# A nanobody against a RelE/ParE family toxin

Let's begin with an arginine. It sits on a strand of our target, a type II toxin-antitoxin RelE/ParE family toxin from Anaerolineae, and our starting nanobody surrounded it with side chains. All the structures and effects you will hear about are a model's predictions, plausible but never checked by experiment.

The target: MAQEVRSVKYRVVYTPQAEKSLEKLADKAPQIAKDILGKIEWLAEKTDEIHHERLRGHRDFSLHCGQYRILYLWDRKGGKIIIELIGKHDEVYHKLRR

The starting nanobody: QVQLQESGGGLVQPGGSLRLSCAASGLTSKYNSFSWYRQAPGKERELVATTGRSPIGIQYADSVKGRFTISRDNAKNTVSLQMNSLKPEDTAVYYCNLNVFEGSRLYDYWGQGTQVTVSS

That arginine is the target's Arg11. Numbering is sequential along each chain, with no antibody scheme. Every substitution was in the binder, and each variant was compared with its parent, the best design up to that point.

## T50W

Thr50, in CDR2, hydrogen-bonded to the target's Arg11 and lay against it. Applied to this binder, T50W was predicted to be very detrimental to binding. No reliable pose emerged; tryptophan may have been too bulky beside the arginine.

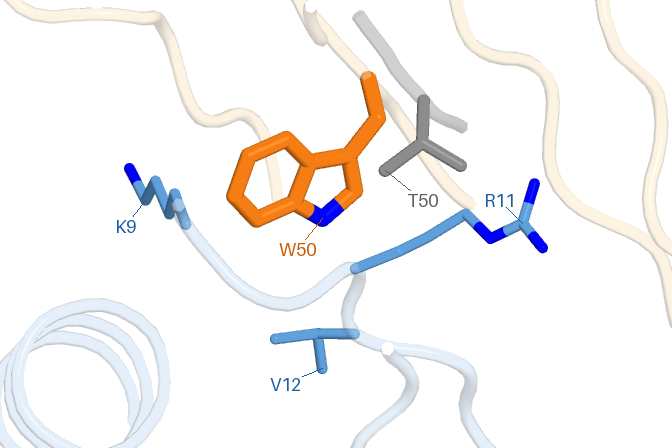
T50W near the target's Lys9, Arg11 and Val12, with the old side chain gray, the new one orange and target residues blue. Only one of the repeated predictions is pictured each time, with dashes for its possible hydrogen bonds; the text follows the consensus of the predictions, so the two can differ.

## R53G and G57K

Also in CDR2, Arg53 hydrogen-bonded through its backbone to the target's Glu19, while Gly57 grazed Tyr14 and Leu37. Relative to the parent, R53G with G57K was likely very harmful to binding. The model could not place the binder with confidence. Glycine may have loosened the loop, or lysine crowded it.

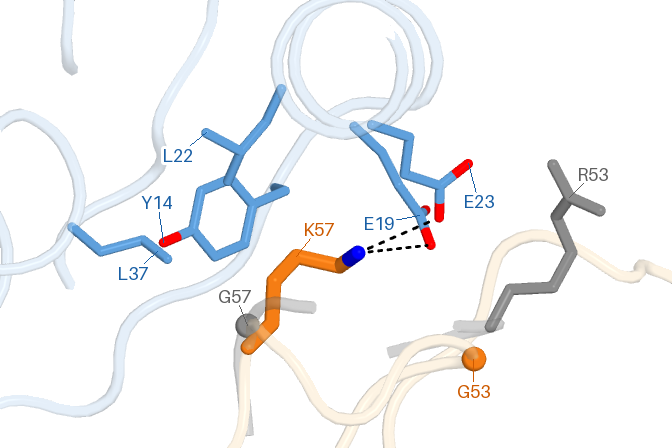
R53G and G57K near the target's Tyr14, Glu19 and Leu37.

## I56F and Q59V

In the same loop, Ile56 rested on the target's helical Leu22 and Glu23. Gln59 touched the target's Lys9 and Val12 and hydrogen-bonded to the backbone of Tyr10 and Val12. With I56F and Q59V, the binder was predicted to underperform the parent badly. Its pose was uncertain. Valine cannot make those side-chain hydrogen bonds, though phenylalanine's bulk could also have mattered.

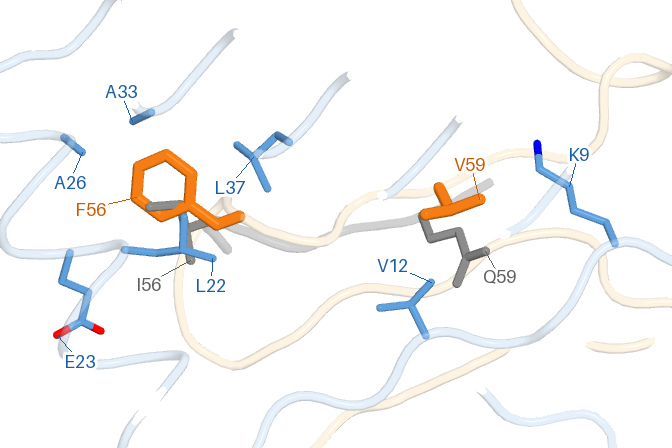
I56F and Q59V near the target's Lys9, Val12, Leu22 and Glu23.

## L106K

Over in CDR3, Leu106 leaned on the target's Ile82. The L106K variant's predicted binding was judged far worse than the parent's. No dependable complex formed in the model. Lysine presumably suited this hydrophobic spot poorly, especially with the target's Lys80 nearby.

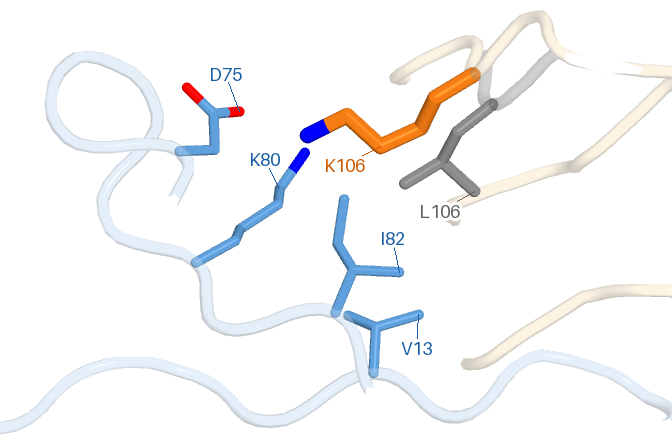
L106K, laid onto the parent's pose, near the target's Lys80 and Ile82.

## S33I and T50I

Ser33, in CDR1, and Thr50 both hydrogen-bonded to the target's Arg11. Together, S33I and T50I were predicted to be detrimental to binding. The binder took a different pose, with Ile33 on the target's Ala26 and Pro30, and Ile50 on Pro30 and Lys34. Removing the hydroxyls may have made the arginine's surroundings too greasy.

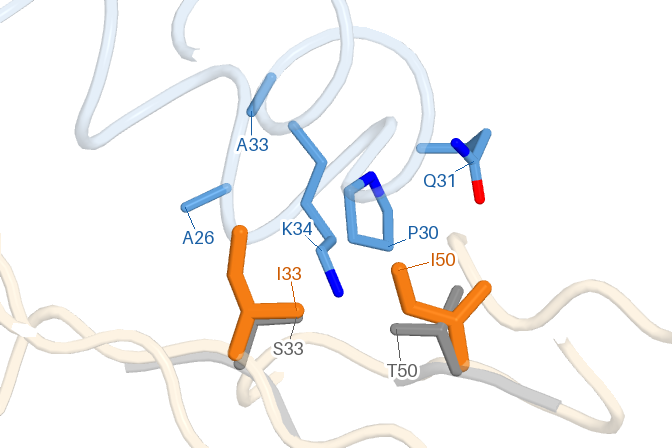
S33I and T50I, with the parent laid onto the new pose, near the target's Ala26, Pro30 and Lys34.

## G52H and F101S

Gly52, in CDR2, just brushed the target's Glu19, while Phe101, in CDR3, covered Val13, Tyr14, Thr15 and Pro16. G52H with F101S was likely to bind much less well than the parent.

His52 met the target's Tyr14, and Ser101 hydrogen-bonded to that residue's backbone while still touching Pro16. The binder's Asp108 gained a salt bridge to Arg11, but Thr50 lost that arginine and Arg53 lost its bond to Glu19. Losing the ring's coverage was one plausible cost, and histidine disturbing CDR2 another.

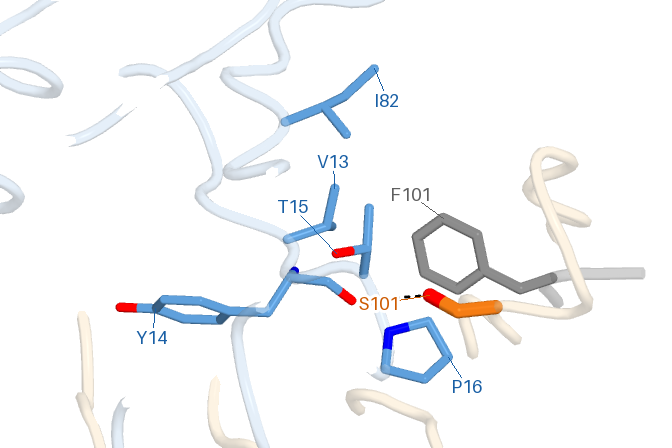
F101S beside the target's Val13, Tyr14, Thr15 and Pro16.

## F101W and L106F

Phe101 lay along the target from Val13 to Pro16, with Leu106 nearby on the target's Ile82. Carrying F101W and L106F, the binder was expected to fall far short of the parent. No trustworthy pose appeared. Two enlarged side chains may have competed for room, but this pair alone could not tell us.

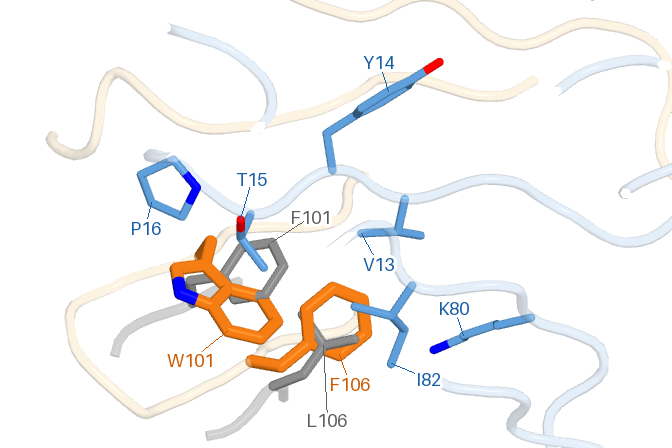
F101W and L106F near the target's Val13, Pro16 and Ile82.

## D108R

Asp108, in CDR3, formed a salt bridge with the target's Lys80. For D108R, computed binding was judged much worse. The model settled on no clear arrangement, probably because an attraction had become a repulsion.

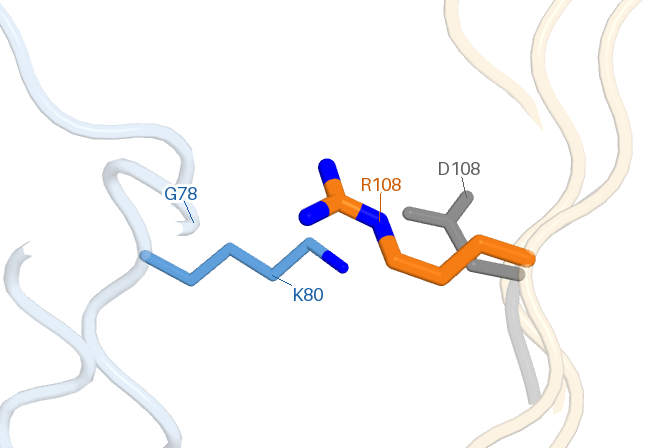
D108R, laid onto the parent's pose, near the target's Gly78 and Lys80.

## N99F

Asn99, also in CDR3, touched the target's Arg11 and hydrogen-bonded to Lys80. N99F was predicted to be strongly detrimental to binding. The pose became unreliable; a large nonpolar ring was presumably a poor fit between two positive charges.

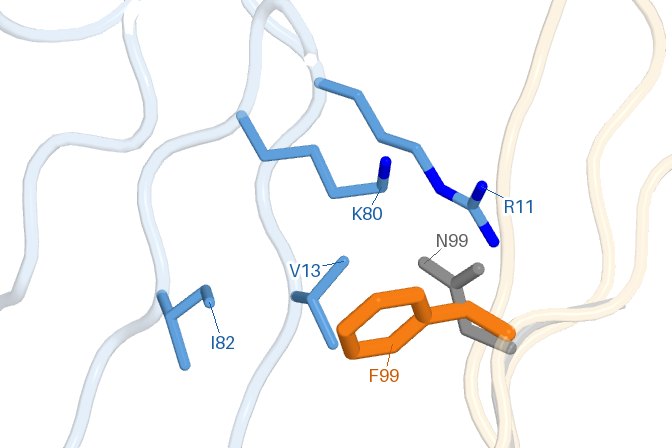
N99F near the target's Arg11, Val13 and Lys80.

## T50R and F101L

Thr50 helped hold the target's Arg11, and Phe101 covered Val13 through Pro16. Relative to the parent, T50R with F101L was likely a major setback for binding. No convincing complex resulted. Arginine facing arginine may have been repulsive, and leucine offered less surface than the ring.

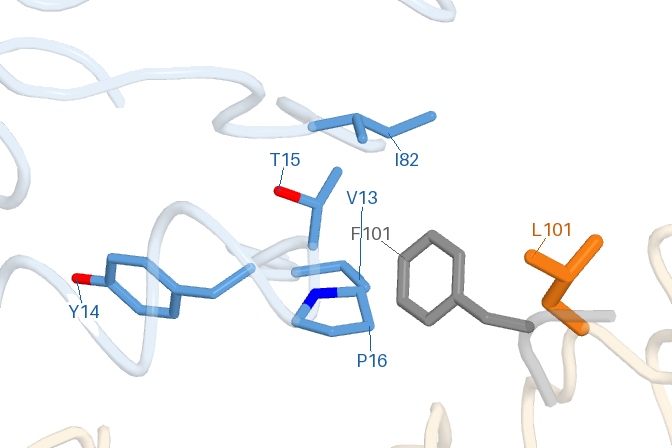
F101L, laid onto the parent's pose, near the target's Val13 through Pro16.

## F101W

Here Phe101, on that same stretch of target, was changed alone. With F101W, the binder was predicted to outperform the parent, and it became the new parent.

Trp101 kept the old contacts, reached the target's Ile82 and hydrogen-bonded to the backbone of Tyr14. Tryptophan offers both a broader ring and an NH donor, which probably explained the gain. Looking back, this implicated L106F in the earlier pair's decline, at least alongside tryptophan.

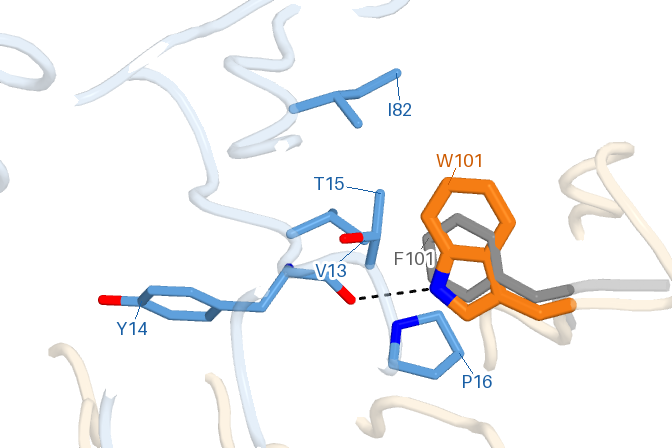
F101W against the target's Val13 through Pro16 and Ile82.

## W101L

Trp101 now spanned the target's Val13 through Pro16 and Ile82, and bonded to the Tyr14 backbone. The W101L variant's modelled binding was judged far worse. Its placement was doubtful, suggesting that hydrophobicity was not enough without a broad, flat ring.

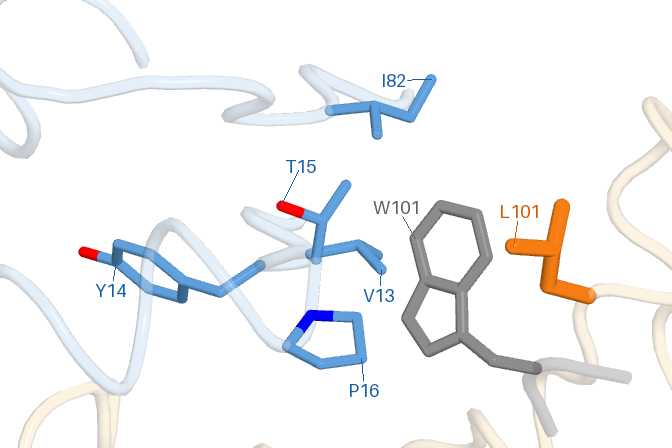
W101L near the target's Val13, Tyr14, Pro16 and Ile82.

## G57I

Gly57 made only glancing contact with the target's Tyr14 and Leu37. Applied to this parent, G57I was predicted to be neutral for binding, and was not kept. Ile57 nestled against the target's Tyr14 and Glu19, and the binder's Ser54 also met Glu19. But Thr50 lost its hydrogen bond to Arg11, and Leu106 left Ile82, so gains and losses may have cancelled.

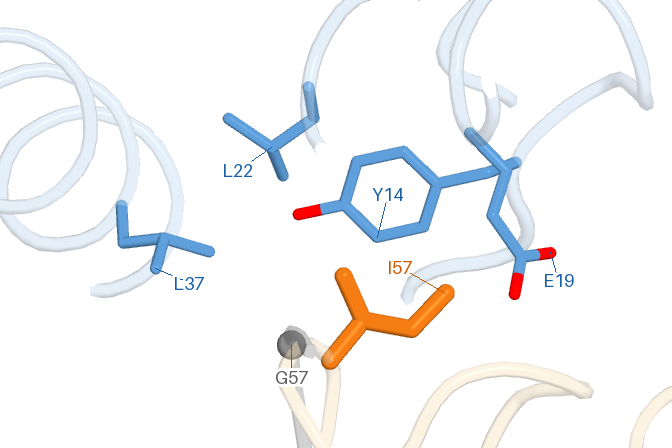
G57I near the target's Tyr14, Glu19 and Leu37.

## S35Y

Ser35, in CDR1, sat against the target's Arg11 and hydrogen-bonded to it. S35Y was likely, relative to the parent, very damaging to binding. No credible pose was found. Tyrosine retains a hydroxyl, but its ring probably took up the arginine's space.

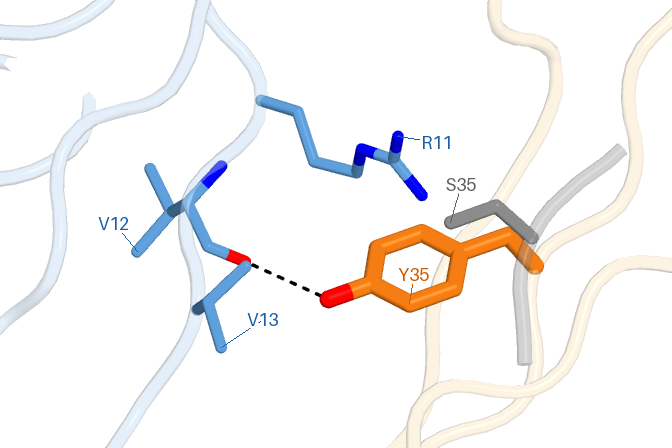
S35Y near the target's Arg11, Val12 and Val13.

## S35D and S54K

While Ser35 bonded to the target's Arg11, Ser54 in CDR2 touched and hydrogen-bonded to Glu23. With S35D and S54K, the binder was predicted to underperform severely. Notice that both new charges complemented their neighbours on paper, yet the pose was uncertain. The original contacts did not explain this, and neither substitution could be singled out.

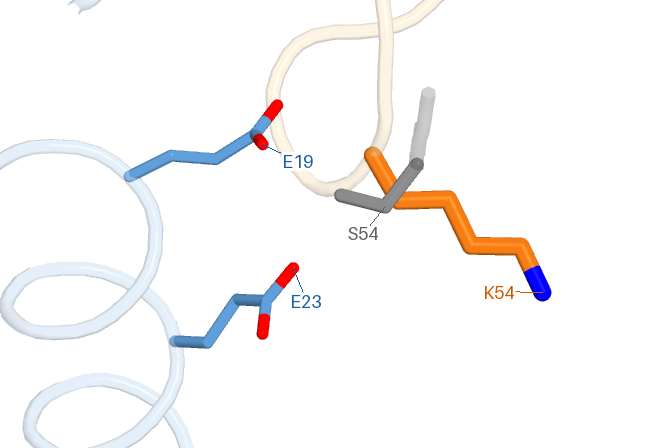
S54K near the target's Glu19 and Glu23.

## S54L

Ser54, with its hydrogen bond to the target's Glu23, was then changed alone. The S54L variant's predicted binding was judged equivalent, and the parent stayed. Leu54 still touched Glu23, without the bond. The binder's Tyr31 gained contact with Lys20, while Leu106 lost Ile82. That hydrogen bond was apparently dispensable.

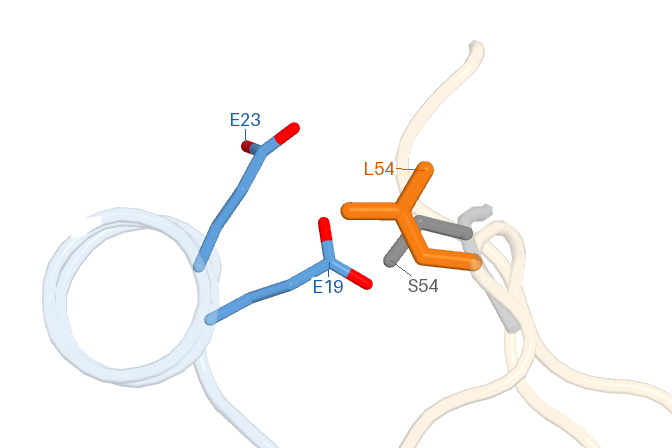
S54L beside the target's Glu19 and Glu23.

## D108Y

Asp108 had paired with the target's Lys80 from the start. D108Y was predicted to be highly detrimental to binding. The model gave no firm pose. Both arginine and tyrosine here removed a negative charge and added bulk, so a small acid seemed preferred.

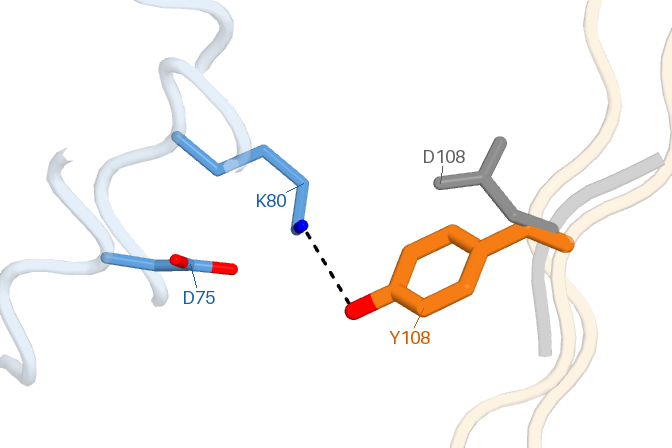
D108Y near the target's Asp75 and Lys80.

## G57A and N99D

Gly57 skimmed the target's Tyr14 and Leu37, and in this parent Asn99 simply rested on Arg11. G57A with N99D was likely beneficial for binding relative to the parent, and both were kept.

Ala57 settled on the target's Tyr14. Asp99 formed salt bridges with Arg11 and Lys80 and touched Val13. Arg11 gave up its hydrogen bonds to the binder's Ser33 and Ser35, gaining a bond and packing from framework Tyr37, while the binder's Leu106 reached Lys80. An acid between two bases is an appealing explanation, but neither substitution was tested alone.

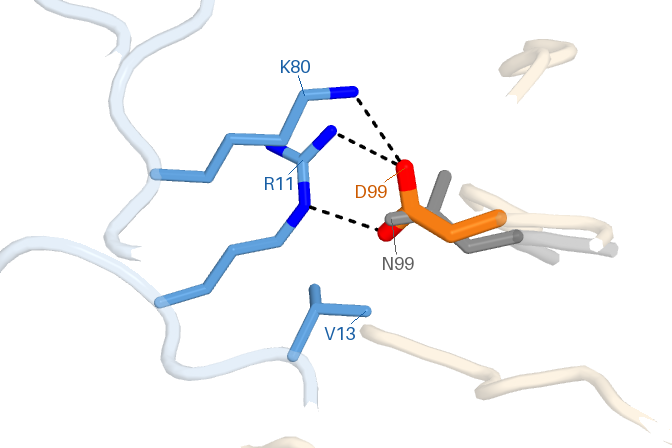
N99D among the target's Arg11, Val13 and Lys80.

## What this target wants

The best design carried G57A, N99D and F101W. It had a confidently modelled interface and was predicted to bind far better than the start.

Its sequence: QVQLQESGGGLVQPGGSLRLSCAASGLTSKYNSFSWYRQAPGKERELVATTGRSPIAIQYADSVKGRFTISRDNAKNTVSLQMNSLKPEDTAVYYCNLDVWEGSRLYDYWGQGTQVTVSS

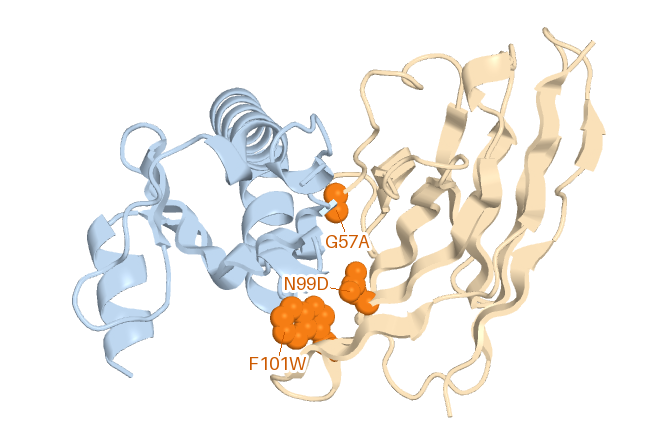
The whole final complex, with the target pale blue, the binder pale orange and the side chains that differ from the start as orange spheres.

So what should you take home? The predictions favored polar and acidic partners for the target's Arg11 and Lys80. The binder's Asp99 bridged both, Asp108 ended up paired with Arg11, and Tyr37, Leu47 and Asn97 completed the arginine's surroundings. They also favored a broad aromatic at binder position 101, with tryptophan the best tried, covering the target's Val13 through Pro16, and leucine at 106 beside Ile82.

In CDR2, the favored design kept Gln59 bonded to the target's strand backbone and Ile56 on Leu22 and Leu37. Positions 54 and 57 tolerated aliphatic side chains.

The predictions argued against large rings at binder positions 35, 50 and 99, positive charge at 106 or 108, losing the acid at 108 or the ring at 101, and pairing Phe106 with Trp101. Opposite charges alone were no guarantee of a predicted gain.